# Shaping a nanobody against a heavy-metal-associated domain

The target is a heavy-metal-associated domain-containing protein from Eubacteriales.

Target sequence: MRVFMSKQYLLEGLCCEKCAAKIEKGINQLGGVQKAAVDPETTILSIDFKPDATADSLFEEIKKIVETNDPDVVIKNGVA

Starting nanobody, numbered sequentially along its chain: QVQLVESGGGLVQAGGSLRLSCGASGTTSIPDSMGWYRQASGKQRELVASIWRAGHTRYADSVKGRFTISRDNAKNTVYLQMNSLKPEDTAVYYCKAVWVDDDTSYHYWGQGTQVTVSS

Computed backbone of the complex, before any changes:
């Protein structure tokens, strides 16, 4: 059975739907990411990683994409 | 040139209410986001509430149930209804507006309005 590595981040202070969409698109283009989505109601970024990737190995690239598109966001580990 | 002008601040007793307003001028386009931040003396500026063009709202945990954000897009104006005010709500309140295009986002801040809640 294949185990998908999944991670959730709270994007505290996310400014709008367009910022959310830009972040989602940028993260989906990263090597090692299977799927990423930002929920506009909760502002939680959910990422499913490809089997050979980990959240830790990609975190700095994820952080850069978030901060580039919304510089006021504070990234926190998600609640679940 | 976009300008944000806050109003409605002042001194109020604990348990009282205030309504803040912030109008955006210098543009006819509707912001993708408007909101309120606050900064108490000696502390970092924190998000109080925001409202997106599509109507999504967010509130700081410390104000949920007491504060209500709303917007009037025809006037490019955001409001913050502040009820059940506490001394801990004392701060300078800043309006923020954001416009986003394909290449960048434009973040504008108001000059701030003082809210003081006496015990």
């Amino acid at each position: 059975m294949r185990v998908f590595m999944s991670k959730q981040y709270l994007l505290e202070g996310l400014c709008c739907e367009k910022c959310a969409a830009k972040i989602e698109k940028g993260i989906n283009q990263l090597g090692g990411v299977q799927k990423a989505a930002v929920d506009p109601e909760t502002t939680i970024l959910s990422i499913d990683f490809k089997p050979d990737a980990t959240a830790d190995s990609l975190f700095e690239e994820i952080k850069k994409i978030v901060e580039t598109n919304d510089p006021d966001v504070v990234i926190k580990n998600g609640v679940a | 040139q976009v300008q944000l002008v806050e109003s409605g601040g002042g001194l109020v007793q604990a348990g009282g209410s205030l309504r803040l307003s912030c109008g955006a001028s210098g543009t006819t386009s509707i912001p993708d986001s408007m909101g309120w931040y606050r900064q108490a003396s000696g502390k970092q500026r924190e998000l109080v509430a925001s409202i997106w063009r599509a109507g999504h709202t967010r509130y700081a945990d410390s104000v949920k149930g007491r504060f209500t954000i709303s917007r009037d897009n025809a006037k490019n104006t955001v409001y913050l209804q502040m009820n059940s005010l506490k001394p801990e709500d004392t701060a300078v309140y800043y309006c923020k507006a954001v416009w986003v295009d394909d290449d960048t986002s434009y973040h504008y801040w108001g000059q701030g309005t003082q809210v003081t809640v006496s015990s």

Every structure and every effect on binding here is a computed prediction, not a measurement.

## CDR2 and its neighbouring loops

Does H56W, in the nanobody's CDR2, improve or worsen predicted binding?

Result: Neither; it looks neutral. The starting design has no reliable placement on the target, and trading histidine for the larger tryptophan does not supply one. The start remains the incumbent, our best design so far.

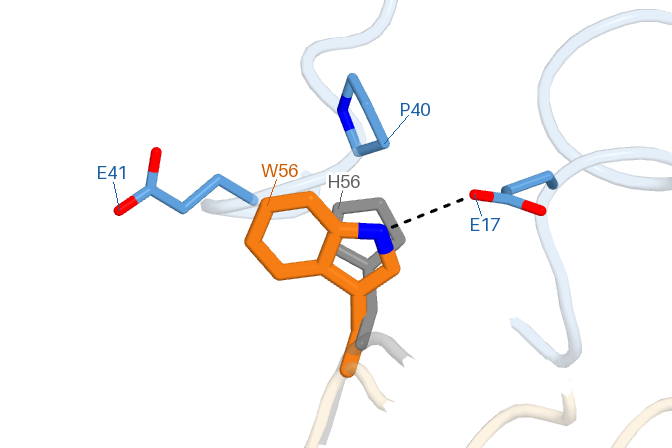
H56W near target Glu17, Pro40 and Glu41, with the old side chain gray, the new one orange and target residues blue, as in all the close-ups. These views use one predicted model apiece and draw its polar contacts as dashes; only those that persist from model to model count as bonds in the text.

Is H56W harmful or helpful to the modelled complex when joined by S105N in CDR3?

Result: Roughly neutral. Replacing serine with a slightly larger polar side chain leaves the mutant's position just as uncertain, so there are no contacts to interpret. Neither swap is kept.

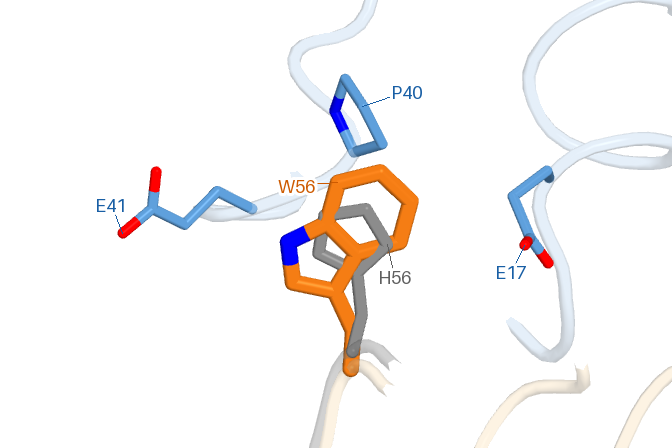
H56W beside target Glu17, Pro40 and Glu41.

What is the predicted consequence of pairing H56W with S33G in CDR1?

Result: Improvement. A defined complex appears. The nanobody's Trp56 rests against target Pro40 and Glu41, while its Gly33 grazes target Cys15 and Cys16. Since H56W alone made little difference, S33G is what tips the balance in this background. Perhaps removing the side chain lets the cysteine-bearing loop approach, or lets CDR1 bend differently. Both swaps enter the incumbent.

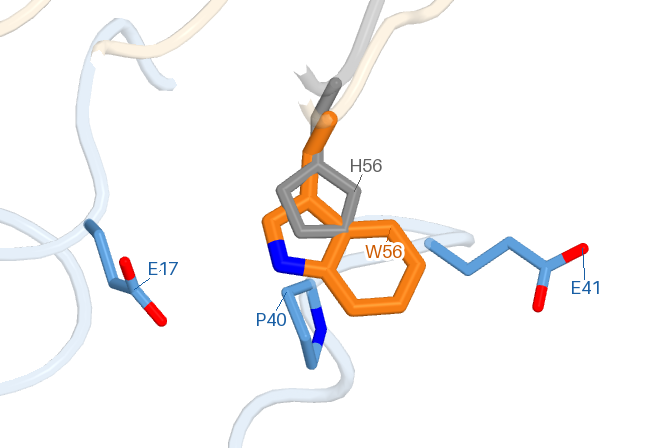
The H56W swap with target residues Glu17, Pro40 and Glu41.

## Facing the cysteines and the aspartate loop

Do G33L in CDR1 and S105D in CDR3 together improve or worsen predicted binding?

Result: They worsen it greatly. Gly33 lay just against the target's cysteines and Ser105 brushed target Asn69, but this mutant has no dependable binding position. Leucine may crowd the cysteines, and aspartate may be repelled by target Asp70. We cannot separate those explanations, and both swaps are dropped.

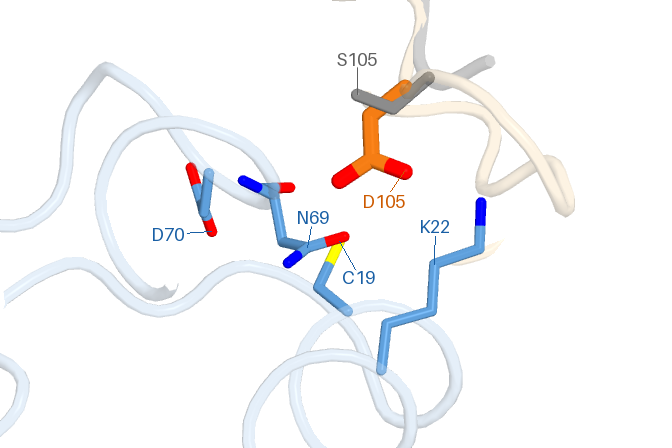
S105D, laid onto the earlier design's pose, near target Cys19, Lys22, Asn69 and Asp70.

Is K96M, in CDR3, harmful or helpful to the modelled complex?

Result: Very harmful. The nanobody's Lys96 forms salt bridges with target Asp70 and Asp72 and also lies against Asp72. Methionine has similar reach but no charge, and with it the model can no longer place the nanobody reliably. This single swap suggests that the positive charge anchors the interface. Lysine stays.

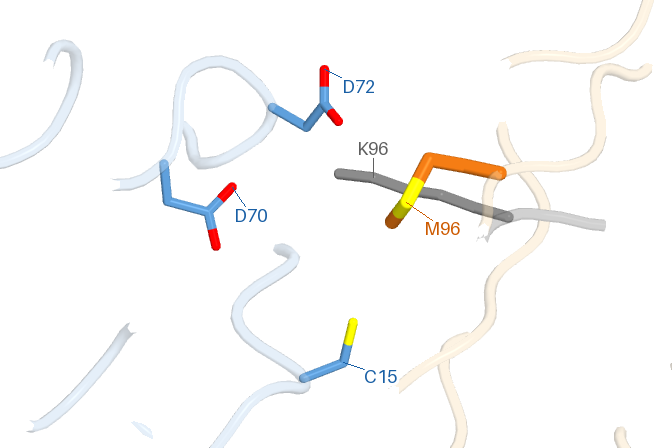
K96M with target Cys15, Asp70 and Asp72.

What verdict describes the predicted effect of G33F with K96N?

Result: Decline, and a steep one. Again no clear arrangement emerges. Asparagine is polar, but too short and uncharged to reproduce lysine's salt bridges, while phenylalanine puts a ring where glycine just met the target's cysteines. Losing the lysine could be enough to explain this, so we learn little about phenylalanine itself. The incumbent stands.

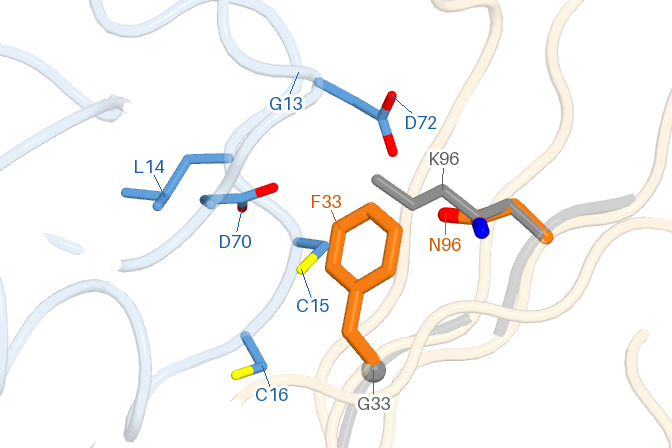
K96N and G33F, laid onto the earlier design's pose, near target Cys15, Cys16, Asp70 and Asp72.

Does predicted binding get better or worse with T57A in CDR2 and S105R in CDR3?

Result: Worse. The nanobody's Thr57 had no consistent contact with the target, and Ser105 only skimmed target Asn69, yet changing both leaves the complex ill defined. Arginine might sit badly near target Lys22, or threonine might support the shape of CDR2. The contacts do not settle it, and neither swap is retained.

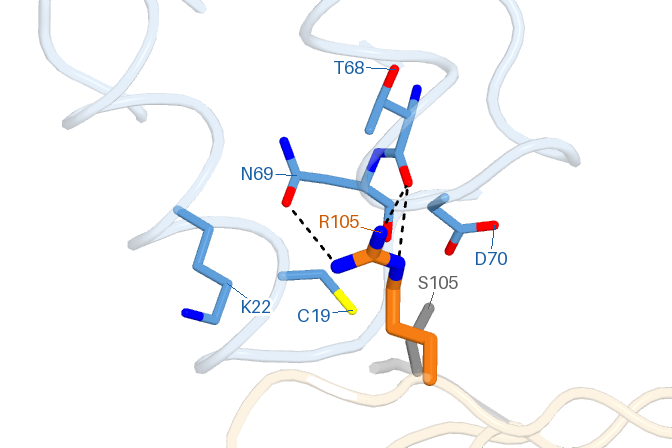
S105R near target Cys19, Lys22, Thr68, Asn69 and Asp70.

## Around CDR2 and the Pro40 loop

Does R58N, in CDR2, harm or help the modelled complex?

Result: It helps greatly. The nanobody's Arg58 simply leaned on target Thr43. Asn58 keeps that contact and adds a hydrogen bond to the backbone of target Glu41, a job well suited to a short amide.

The interface shifts elsewhere too. Framework Leu47 now meets target Glu12 and Gly13. The nanobody's Trp52 gives up its hydrogen bond to the target's Cys15 backbone and its contact with Thr43, and the nanobody's Val98 leaves Cys15. The shorter side chain probably allows a better overall seating. R58N joins the incumbent.

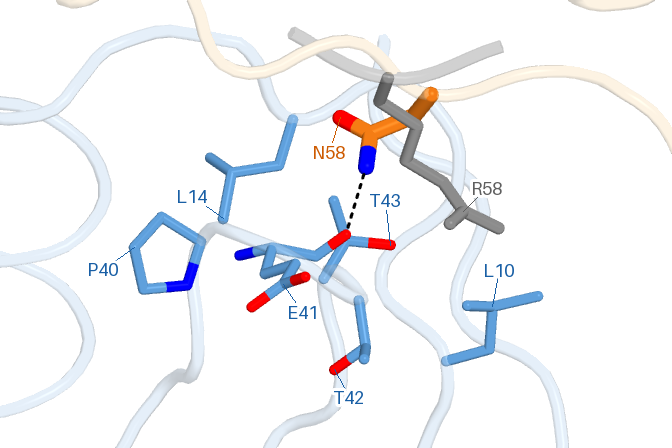
R58N with target Leu14, Pro40, Glu41, Thr42 and Thr43.

How would you sum up the predicted effect of W52Y, also in CDR2?

Result: Decline. The nanobody's Trp52 hydrogen-bonds to the backbone of target Leu14 and spreads across Leu14, Cys15, Cys16, Glu17, Ala20 and Pro40. Tyrosine keeps most of this and adds a hydrogen bond to the Pro40 backbone, but exchanges Ala20 for Thr43.

Nearby, the nanobody's Trp56 gains target Glu17, while its Asn58 loses both the Glu41 bond and the Thr43 contact. Tyrosine's new bond seems to come at a neighbour's expense, and tryptophan stays.

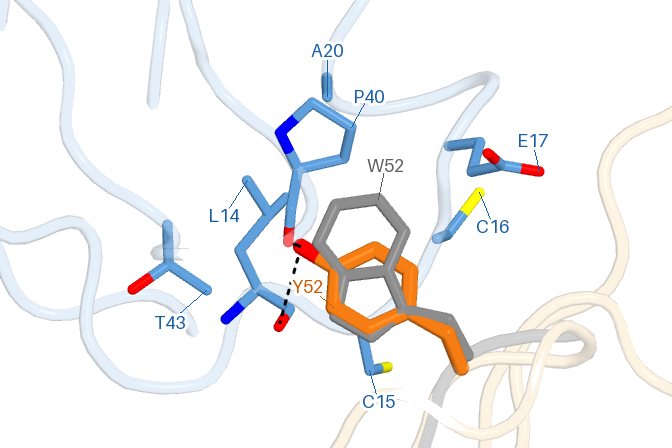
W52Y among target Leu14, Cys15, Cys16, Glu17, Ala20, Pro40 and Thr43.

Does M34V, in CDR1, improve or worsen predicted binding?

Result: It improves it. Methionine and valine both make only glancing contact with target Cys15, so the contacts do not explain the gain. A compact, branched side chain may steady the base of the loop, but that is conjecture. Val34 is carried forward.

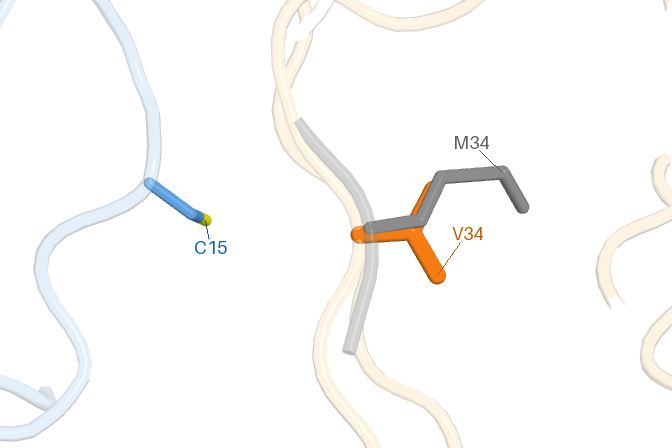
M34V beside target Cys15.

Are W56Y and N58T, both in CDR2, harmful or helpful to the modelled complex?

Result: Harmful. Tyr56 covers target Pro40 and Glu41 as tryptophan did, and the nanobody's Ala54 picks up target Glu17. Thr58, however, merely brushes target Thr43 and lacks asparagine's bond to the Glu41 backbone. That missing bond is a plausible cause, although the smaller ring at 56 may contribute. Both swaps are discarded.

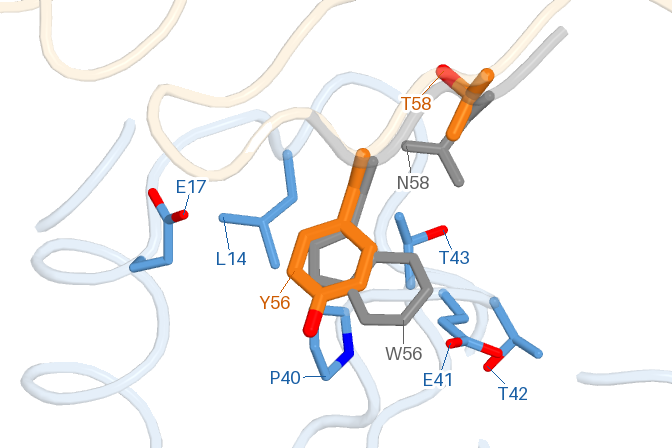
W56Y and N58T near target Glu17, Pro40, Glu41 and Thr43.

## CDR3 and the aromatic face of CDR2

What change in binding is predicted for T104R in CDR3?

Result: None, or close to it. Threonine and arginine each make only slight contact with target Lys22. We might expect two positive charges to repel, but at this edge of the interface arginine can probably turn toward solvent. The incumbent keeps Thr104.

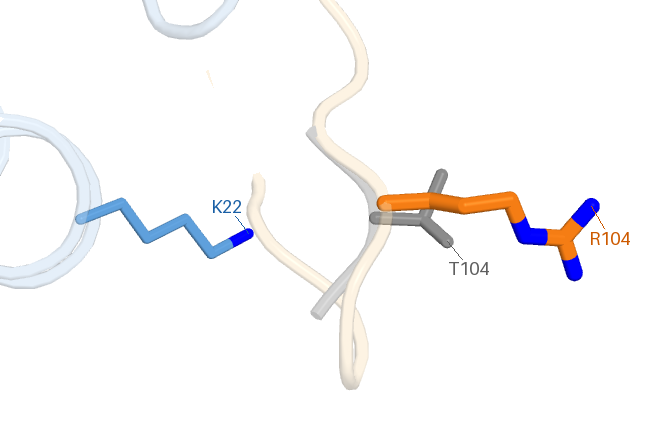
T104R beside target Lys22.

Do V34M in CDR1 and W56R in CDR2 improve or worsen predicted binding?

Result: They worsen it sharply. Val34 had grazed target Cys15 and Trp56 had covered Pro40 and Glu41, but now the nanobody finds no settled position. Earlier incumbents docked with Met34, which casts more suspicion on Arg56. Despite the glutamate nearby, this patch may prefer a flat ring to a flexible positive charge. Neither swap survives.

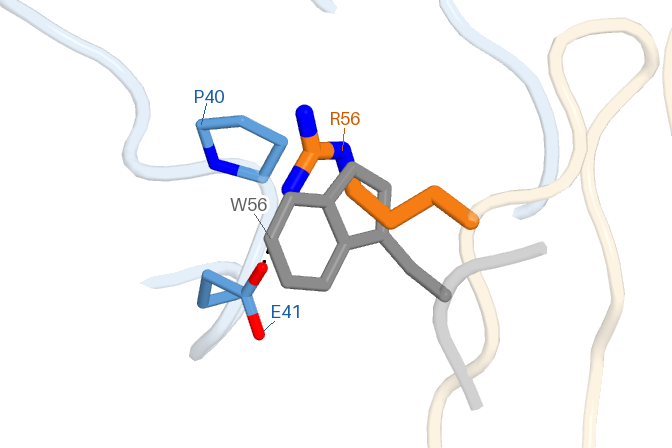
W56R next to target Pro40 and Glu41.

Is W52H, in CDR2, harmful or helpful to the modelled complex?

Result: Severely harmful. Trp52's broad contact with the target, from Leu14 through Glu17 to Ala20 and Pro40, gives way to an uncertain placement. Histidine can donate a hydrogen bond, but it is smaller and more polar. Tryptophan does best here, tyrosine worse and histidine worst, suggesting that the site needs a large hydrophobic ring surface. Trp52 stays.

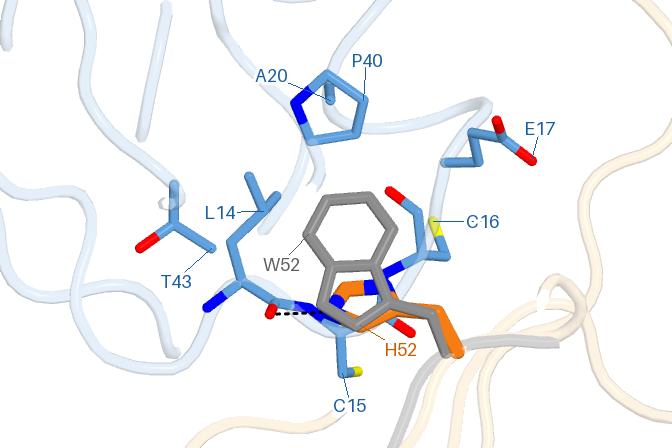
W52H among target Leu14, Cys15, Cys16, Glu17, Ala20, Pro40 and Thr43.

Which word captures the predicted consequence of V98W in CDR3?

Result: Decline, by a wide margin. Valine touches only target Cys16, whereas tryptophan also reaches Cys19, Asp70 and Pro71, and the backbone of the nanobody's Val100 gains a hydrogen bond to target Lys18.

But the nanobody's His107 loses its hold on target Asp70 and Pro71, and its Asp103 loses a backbone hydrogen bond to target Lys22. The big ring appears to displace the rest of CDR3, so touching more of the target need not mean fitting it better. Valine is retained.

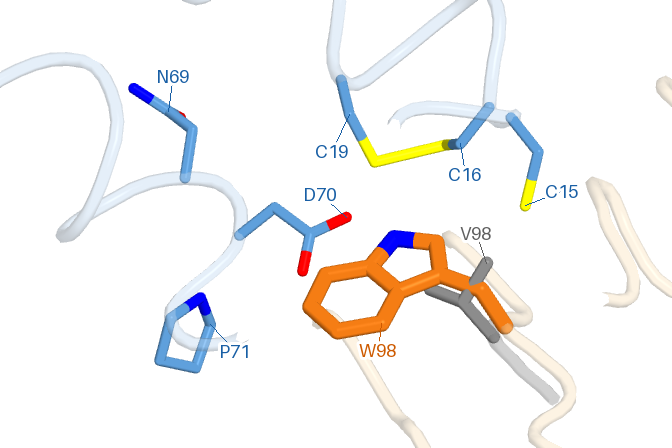
V98W near target Cys15, Cys16, Cys19, Asn69, Asp70 and Pro71.

Do S50A in CDR2 and V100A in CDR3 improve or worsen predicted binding?

Result: They improve it. Ser50 skimmed target Leu14 and Cys15, and Ala50 skims only Cys15. Ala100 rests on target Lys18 as valine did. The nanobody's Asp101 gains a backbone hydrogen bond to target Lys22, while its Asp103 loses one. Also gone are the bonds from the nanobody's Trp52 to the target's Leu14 backbone and from its Ala54 backbone to target Glu17.

Smaller side chains may let the loops settle more comfortably, but the contacts give no clear explanation, and neither swap can be credited alone. Both are kept.

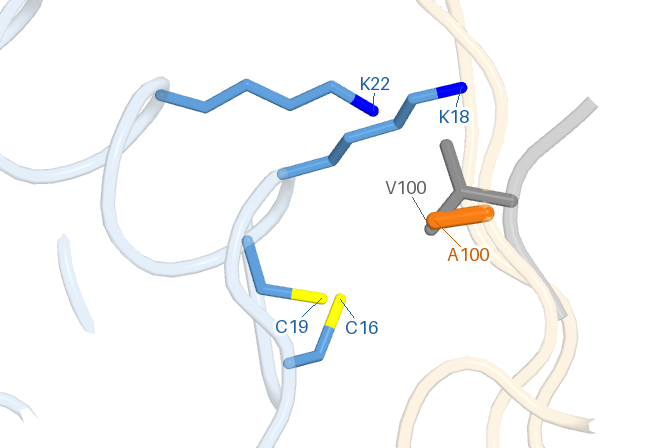
V100A near target Cys16, Lys18, Cys19 and Lys22.

## The whole interface

This mutant is the best design overall. It carries S33G, M34V, S50A, H56W, R58N and V100A, has a confidently modelled interface, and is predicted to bind far better than the start.

Final sequence: QVQLVESGGGLVQAGGSLRLSCGASGTTSIPDGVGWYRQASGKQRELVAAIWRAGWTNYADSVKGRFTISRDNAKNTVYLQMNSLKPEDTAVYYCKAVWADDDTSYHYWGQGTQVTVSS

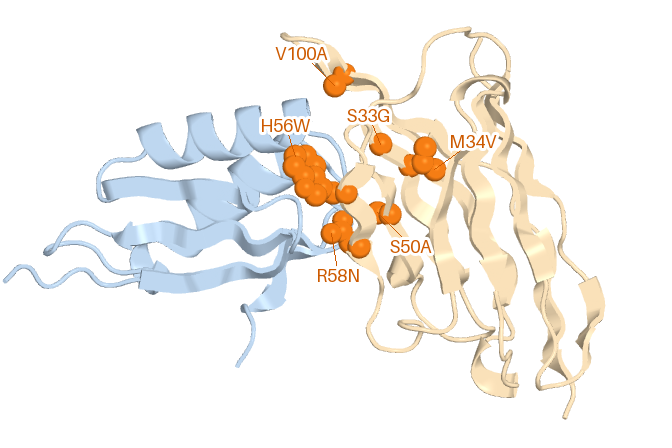
The whole final complex, with the target pale blue, the nanobody pale orange and side chains that differ from the start as orange spheres.

So what does this target want from a binder? The predictions favor a large aromatic residue, the nanobody's Trp52, spread over the target's cysteine-bearing loop, Ala20 and Pro40. They favor a second ring, Trp56, against target Glu17, Pro40 and Glu41, and a short amide, Asn58, bonded to the backbone of target Pro40 and Glu41. Opposite target Asp70 and Asp72 they favor a positive charge, Lys96, flanked by the nanobody's His107 on target Asp70 and Pro71 and its Trp109 on Asp72.

Around these anchors, the predictions favor modest side chains: Gly33, Val34 and Val98 near the target's cysteines, and Ala50 and Ala100 as a pair. The nanobody's Asp32 on target Cys16, its Leu47 on Glu12 and Gly13, and backbone bonds from its Asp101 and Thr104 to target Lys22 complete the modelled interface.

The clearest things to avoid are removing the charge at nanobody position 96, shrinking the ring at 52 and forcing bulk into 98. Large residues at 33, charges at 105, arginine at 56 and threonine at 58 are also disfavored by the predictions, though each was seen only alongside another swap.